Client: Which surface of the target does this antibody Fv cover?

Consultant: Mainly a helical stretch and the loop after it, on a thioredoxin family protein from Burkholderiales. All the structures and binding outcomes here are computed predictions, with no experimental measurement behind them.

Client: The target sequence is: MDIKVLGTGCANCKATIALIDQVAQAKGVTVTLEKIEELRDIMRYGIMSTPGVVINGKVVHAGGVPSRDKIEQWFTANA

The starting Fv is: VH: EVQLVESGGGLVKPGGSLKLSCAASGFDFSIYNMSWVRQTPEKRLEWVAMINSDGSITYYPDSVKGRFTISRDNAKNTLYLQMSSLRSEDTAMYYCARYLFLDDPAYWGQGTLVTVSS VL: DIQMTQSPASQSASLGESVTITCLASQTISDNLAWYQQKPGKSPQLLIYATDNLADGVPSRFSGSGSGTKFSFKISSLQAEDFVSYYCQQYFGNRLTFGGGTKLEIK

Predicted starting complex, target first:
Amino acid sequence: MDIKVLGTGCANCKATIALIDQVAQAKGVTVTLEKIEELRDIMRYGIMSTPGVVINGKVVHAGGVPSRDKIEQWFTANA
Amino acid sequence: EVQLVESGGGLVKPGGSLKLSCAASGFDFSIYNMSWVRQTPEKRLEWVAMINSDGSITYYPDSVKGRFTISRDNAKNTLYLQMSSLRSEDTAMYYCARYLFLDDPAYWGQGTLVTVSS
Amino acid sequence: DIQMTQSPASQSASLGESVTITCLASQTISDNLAWYQQKPGKSPQLLIYATDNLADGVPSRFSGSGSGTKFSFKISSLQAEDFVSYYCQQYFGNRLTFGGGTKLEIK
């Protein structure tokens, strides 16, 4: 499962990555996580705030740390 | 220095149309998401449109969706807002804005006044 | 959409006093909250972003705090130029909303 996290490595971005890893491990799902940190690349996704999360080319989250429940839905919906 | 200069405001009757322009300079316009924000006579601030850097993605609040269209011409460093089916509640000062993103500071233009009245 | 309830709508105070303005969000917005100052006839100017980070050049008498749904903005030791309007803005997600504003007036 390929996940992109959009952001420059801020605290919320790091917390988002950590929570994605925790949920993936708990569900036994293999995740390939890519950090997108260049401003030009982030802006193309059209988000208004970071962190952004992209799954299968679609923005599924923008702004703040996503809830664990939201992340769990990503693995169910995109499995 | 970053400059955003709005133009095209004026007096228009209800049901009419108007197109606003925003000339951008002092930064690489083509890589920034841009927005229009309006301020009503009651001094309320309302976001009315957003467009991403290449123009492929737009967002609108329900209050203007279907009546307003944001667009951009990156070759001319210009942002646009086409307004149609104008109503009296659309009367406001319209600001062009480069929104705060990451550590890049937010910038707002000086605004252009739109008055919708009989 | 996320509703932002800003209070008070107006506040009187004297030079040298401190004031606090509050914004309540209808759902969590994490720390994605900005505060703007608007002088008469001018566009809004960013003072604070991410709840408590001062924008460049903003005096230290301005401060912000809060998280989740409740946020506060404080001006310590009010100066004459501070008696203008203030707005909060959430930027959680793709649909921005503003508080209703607070006009600060000198007694």

Consultant: Numbering runs sequentially along each chain, without an antibody scheme. Binder residues are marked VH or VL, and unmarked ones belong to the target. The starting Fv has no reliably predicted binding position.

Client: Is there any binding benefit from VH T58K + D104E?

Consultant: Yes, a predicted benefit, making this the running best. The Fv now takes a defined position, with VH Glu104 in CDR-H3 against Leu39, while VH Lys58 makes no lasting contact. Glutamate's extra methylene may help it reach the leucine, but the credit cannot be divided between the swaps.

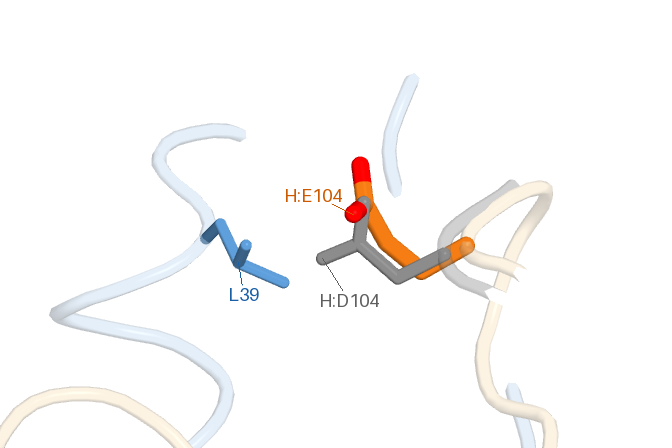
VH D104E beside Leu39, with the old side chain gray, the new one orange and the target blue. Dashes in these pictures mark polar contacts in a single prediction; the description keeps to bonds found in a majority of the models.

Client: Is this binder improved by VL N32D?

Consultant: It appears not; predicted binding worsens sharply. VL Asn32 in CDR-L1 hydrogen-bonds to Ser49, and with aspartate the Fv cannot be placed reliably. Trading an amide donor for a negative charge may be costly in these surroundings.

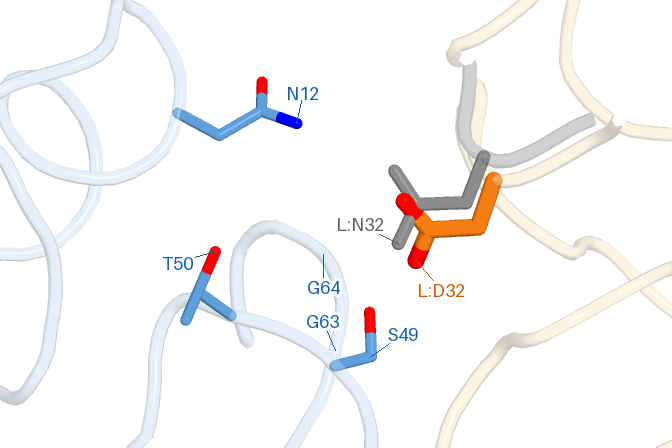
VL N32D laid onto the earlier pose, near Asn12, Ser49 and Thr50.

Client: Is VH L102W predicted to strengthen or weaken binding?

Consultant: Predicted to weaken it greatly. VH Leu102 in CDR-H3 rests against Thr50, whereas the tryptophan design has no dependable pose. The rigid indole is probably too bulky here.

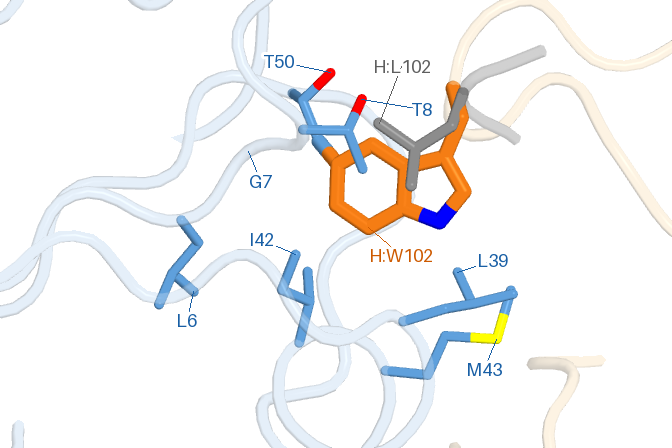
VH L102W among Thr8, Leu39, Ile42, Met43 and Thr50.

Client: Which better describes VH N33L + VL G93T: stronger than the running best, or weaker?

Consultant: A much weaker binder, as modelled. VH Asn33 lies against Met43 and hydrogen-bonds to its backbone, while VL Gly93 makes a backbone-to-backbone hydrogen bond with Ala62. After the swaps, the placement is uncertain. Leucine's side chain cannot hydrogen-bond and threonine restricts the backbone more than glycine, so either could be responsible.

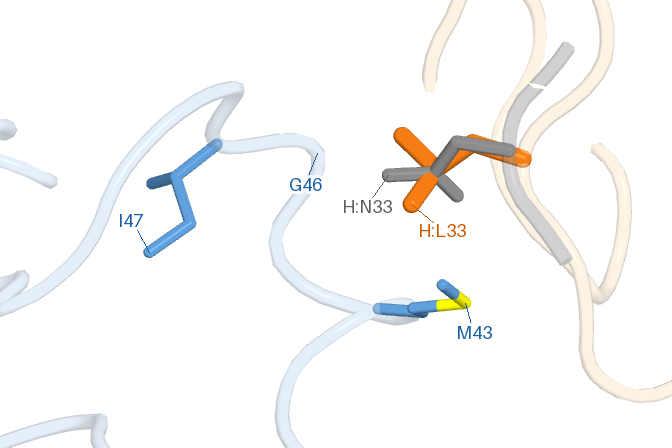
VH N33L beside Met43, Gly46 and Ile47.

Client: Is VH Y99L worse at binding than the running best?

Consultant: No, they're predicted to be comparable, and the swap is not kept. VH Tyr99 presses against Met48, which leucine only grazes. Meanwhile VH Asp54 gains a salt bridge to Arg44, and VH Asn33 moves its hydrogen bond from the backbone of Met43 to that of Ile47. These adjustments may offset the lost packing.

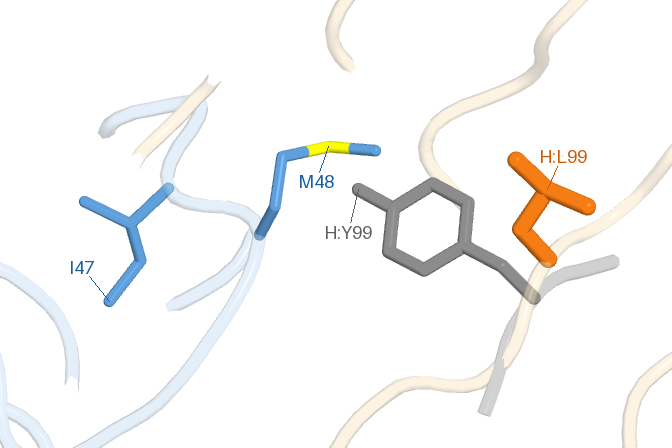
VH Y99L beside Ile47 and Met48.

Client: Would VH I57H be expected to raise or lower binding?

Consultant: Lower it, most likely, and by a lot. VH Ile57 in CDR-H2 sits against Tyr45; with histidine, no convincing complex emerges. A more polar imidazole may be a poor substitute for that hydrophobic contact.

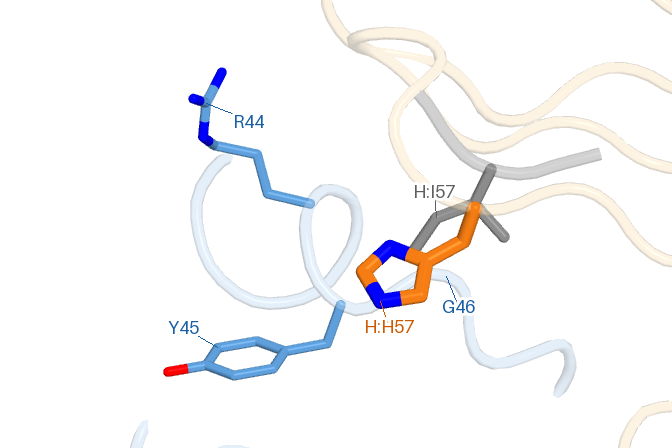
VH I57H near Arg44, Tyr45 and Gly46.

Client: Any binding benefit from VH L102M?

Consultant: Yes, a predicted gain, and it joins the running best. Leucine touches Thr50, while methionine keeps that contact and adds Thr8 and Ile42. Its longer, flexible chain seems to reach surface that branched leucine misses, without tryptophan's bulk.

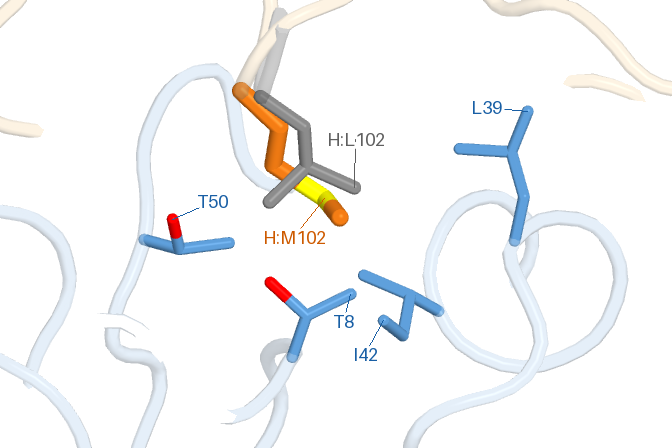
VH L102M among Thr8, Leu39, Ile42 and Thr50.

Client: Is the binder improved by VH Y99L + VL N32D + VL Y91I + VL F92G?

Consultant: It appears so in the predictions, and all four carry forward. In CDR-L3, VL Tyr91 hydrogen-bonds through its backbone to Ser49, whereas isoleucine nestles against Met48 and Ser49. VL Asp32 preserves the asparagine's hydrogen bond to Ser49. VL Gly92 gives up phenylalanine's contact with Gly63 and Gly64. VH Leu99 loses tyrosine's Met48 packing and its bond to the Ile47 backbone, and VH Asn33 switches its bond there from Met43.

Alone, VL N32D is very damaging and VH Y99L neutral, so context matters. Perhaps removing neighbouring aromatic rings accommodates the aspartate, but no single swap can claim the gain.

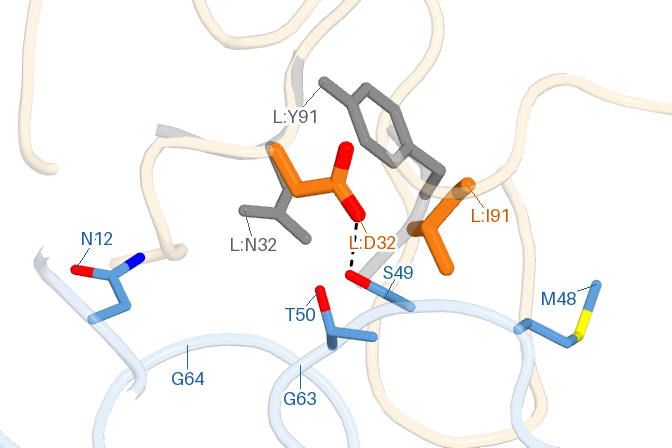
VL N32D + Y91I near Asn12, Met48, Ser49, Gly63 and Gly64.

Client: Should VH S53Y + M102W strengthen or weaken binding?

Consultant: It is predicted to weaken it severely. VH Ser53 only brushes Met43 and Arg44, while VH Met102 contacts Thr8, Ile42 and Thr50. With both enlarged, the Fv finds no clear position. That echoes the earlier tryptophan at VH 102, though the tyrosine may contribute.

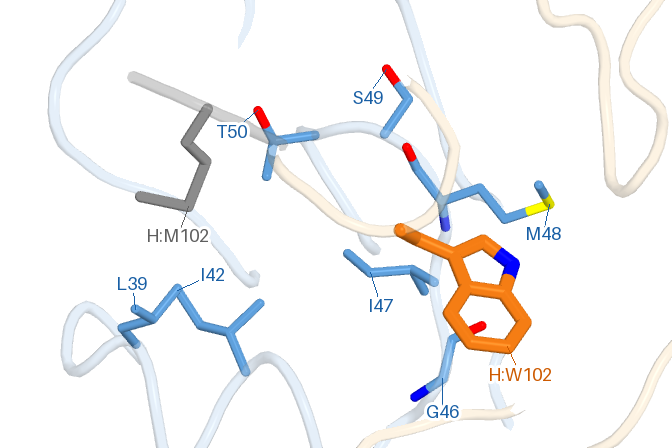
VH M102W laid onto the earlier pose, near Leu39, Ile42, Met48 and Thr50.

Client: Is VH I31D + VH N33L + VH N52D + VL S30N a stronger binder or a weaker one?

Consultant: A far weaker one, by prediction, with no trustworthy pose. In the running best, VH Ile31 leans on Arg40, VH Asn33 touches Met43 and bonds to the Ile47 backbone, and VH Asn52 bonds to the Arg44 backbone. VL Ser30 merely skims Gly63 and Gly64. Losing two amides that engage the target's backbone is a plausible cause, though not an isolated one.

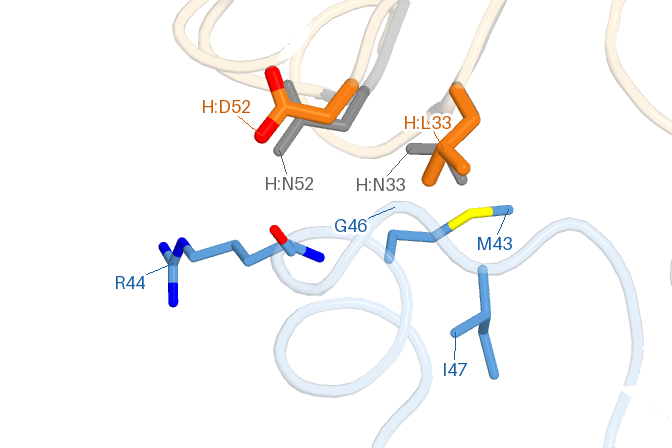
VH N33L + N52D laid onto the earlier pose, beside Met43, Arg44, Gly46 and Ile47.

Client: Is VH N33G + VL L96V worse than the running best?

Consultant: Yes, predicted binding is worse. Glycine at VH 33 loses the bond to Ile47 and most of the Met43 contact. VL Val96 still meets Met48 as leucine does, so suspicion falls on the glycine, without clearing the valine.

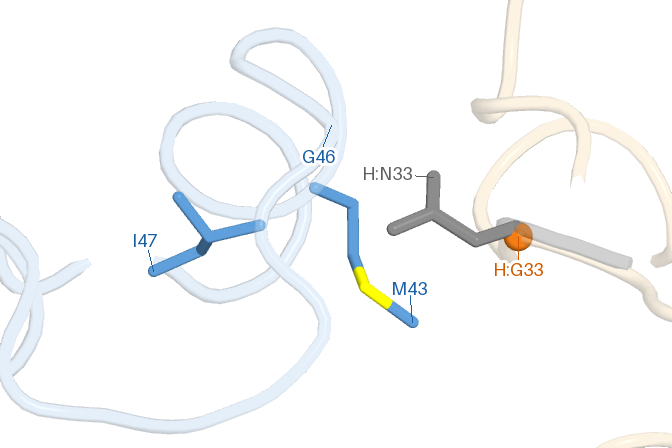
VH N33G beside Met43, Gly46 and Ile47.

Client: Would VH N33T alone raise or lower binding?

Consultant: It is expected to lower it. Threonine hardly reaches Met43 and does not reproduce the bond to Ile47. Polarity alone seems insufficient: this CDR-H1 position apparently needs the reach and geometry of asparagine's amide.

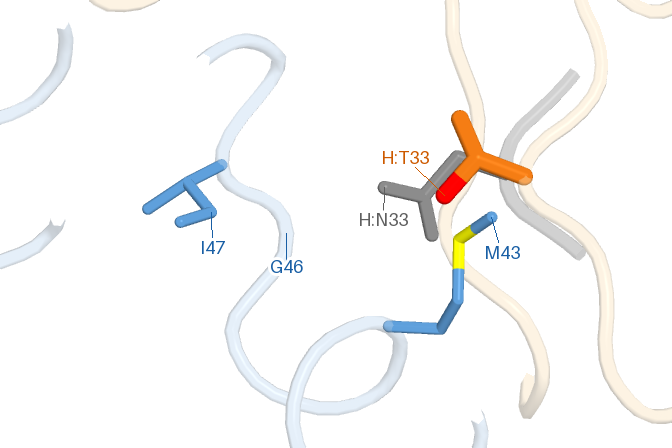
VH N33T beside Met43, Gly46 and Ile47.

Client: Any benefit from VH L100K?

Consultant: Yes, a computed benefit, and this becomes the running best. VH Leu100 has only a glancing contact with Met48, and lysine has no persistent target contact. The contacts do not explain the gain.

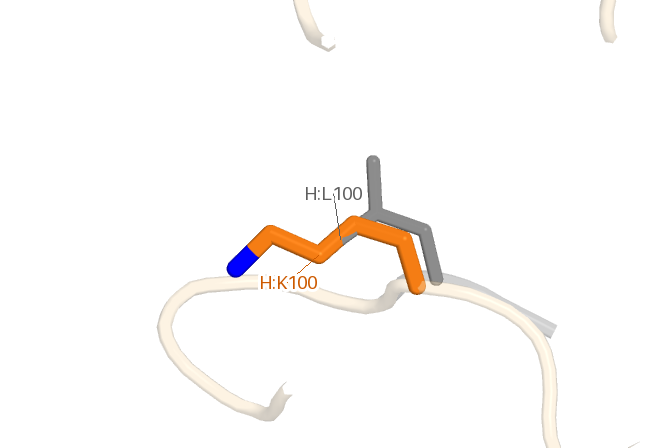
VH L100K, with no target residue close enough to be drawn.

Client: Is the binder improved by VH E104I?

Consultant: It appears not; modelled binding falls steeply. VH Glu104 lies against Leu39, and isoleucine leaves the pose unresolved. A hydrophobic neighbour need not call for a hydrophobic swap: glutamate's length or charge may matter, or beta-branching may disturb the loop.

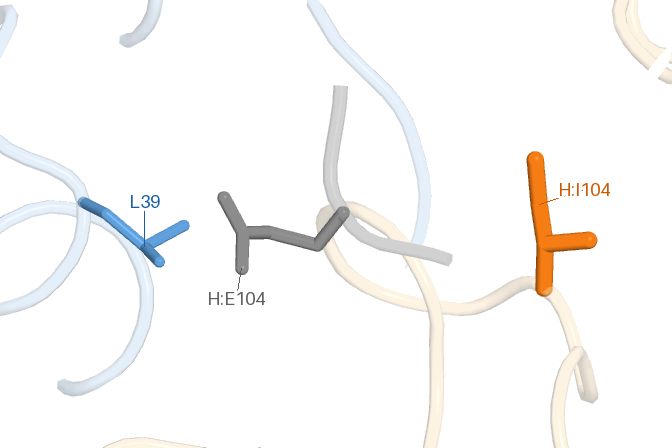
VH E104I laid onto the earlier pose, beside Leu39.

Client: Is VH F101Y predicted to strengthen or weaken binding?

Consultant: Predicted to weaken it substantially. Both rings contact Leu39, Ile42, Met43 and the loop from Ile47 through Thr50, so the contacts alone do not explain it. One inference is that this largely nonpolar pocket lacks room or a partner for the added hydroxyl.

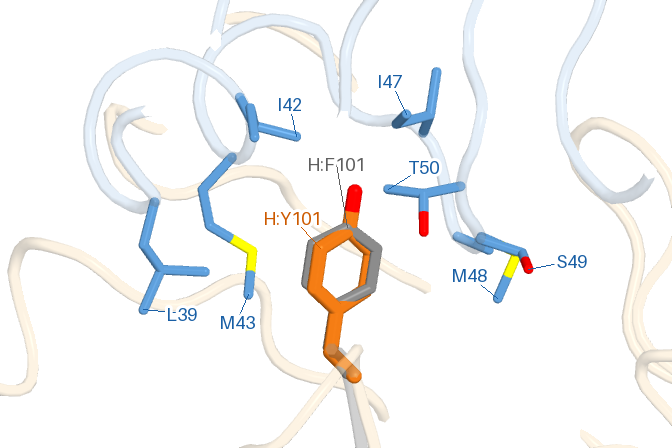
VH F101Y among Leu39, Ile42, Met43 and Ile47 through Thr50.

Client: Which describes VH M102L + VL D32N + VL I91Y + VL L96M: stronger or weaker?

Consultant: Much weaker, according to the prediction. VH Leu102 exchanges methionine's packing against Ile42 and Thr50 for faint contact with Met48 and Ser49. VL Asn32 loses the bond to Ser49, VL Tyr91 leaves Met48 and only grazes Ser49, and VL Met96 loses leucine's light touch on Met48. The bond from VL Asp31 to Asn12 also disappears. Three swaps restore starting residues, and the set seems to loosen both chains' hold.

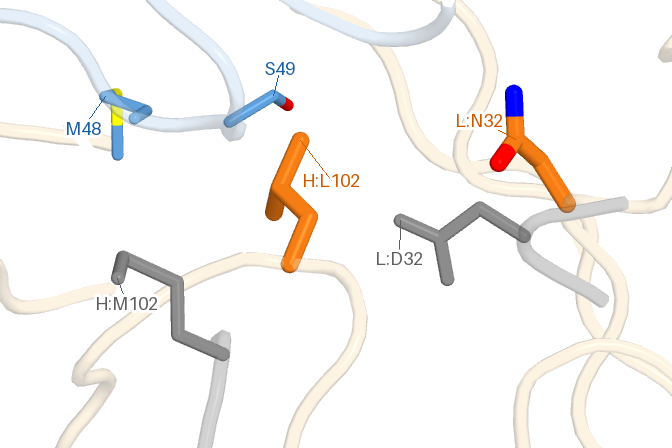
VH M102L + VL D32N near Met48 and Ser49, with the old binder laid onto the new pose.

Client: Which design is best overall?

Consultant: The one carrying VH T58K + Y99L + L100K + L102M + D104E and VL N32D + Y91I + F92G. It is predicted to bind far better than the start, with a confidently modelled interface.

Its sequence is: VH: EVQLVESGGGLVKPGGSLKLSCAASGFDFSIYNMSWVRQTPEKRLEWVAMINSDGSIKYYPDSVKGRFTISRDNAKNTLYLQMSSLRSEDTAMYYCARLKFMDEPAYWGQGTLVTVSS VL: DIQMTQSPASQSASLGESVTITCLASQTISDDLAWYQQKPGKSPQLLIYATDNLADGVPSRFSGSGSGTKFSFKISSLQAEDFVSYYCQQIGGNRLTFGGGTKLEIK

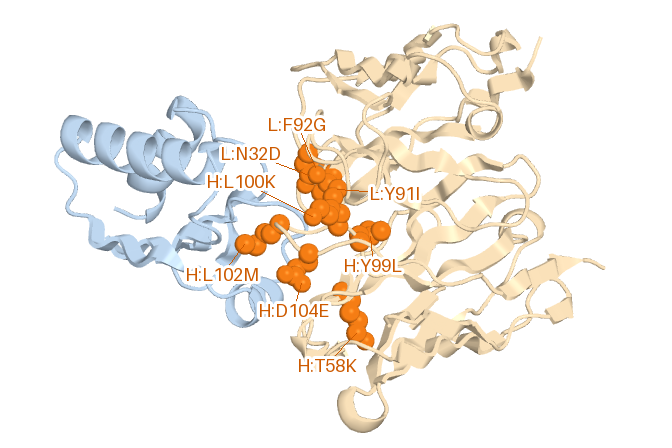
The final complex, with the target pale blue, the binder pale orange and side chains that differ from the start as orange spheres.

Client: So what does this target want from a binder?

Consultant: The predictions favor phenylalanine at VH 101 between the helix and loop, flexible methionine at VH 102 against Ile42 and Thr50, and glutamate at VH 104 beside Leu39. Around them, they favor asparagine at VH 33 to bond with the target's backbone and isoleucine at VH 57 against Tyr45. VL Asp32 at Ser49 and VL Ile91 at Met48 are supported only within a combination, and VH Lys100 helps for no evident reason.

Other modelled contacts lack individual tests: VH Ile31 with Arg40, VH Tyr32 with Leu39 and Met43, VH Met50 with Gly46 and Met48, VH Asn52 with the Arg44 backbone, and VL Asp31 with Asn12.

The predictions argue against tyrosine at VH 101, tryptophan at VH 102, isoleucine at VH 104, histidine at VH 57, replacing VH Asn33, and introducing VL Asp32 without its accompanying swaps.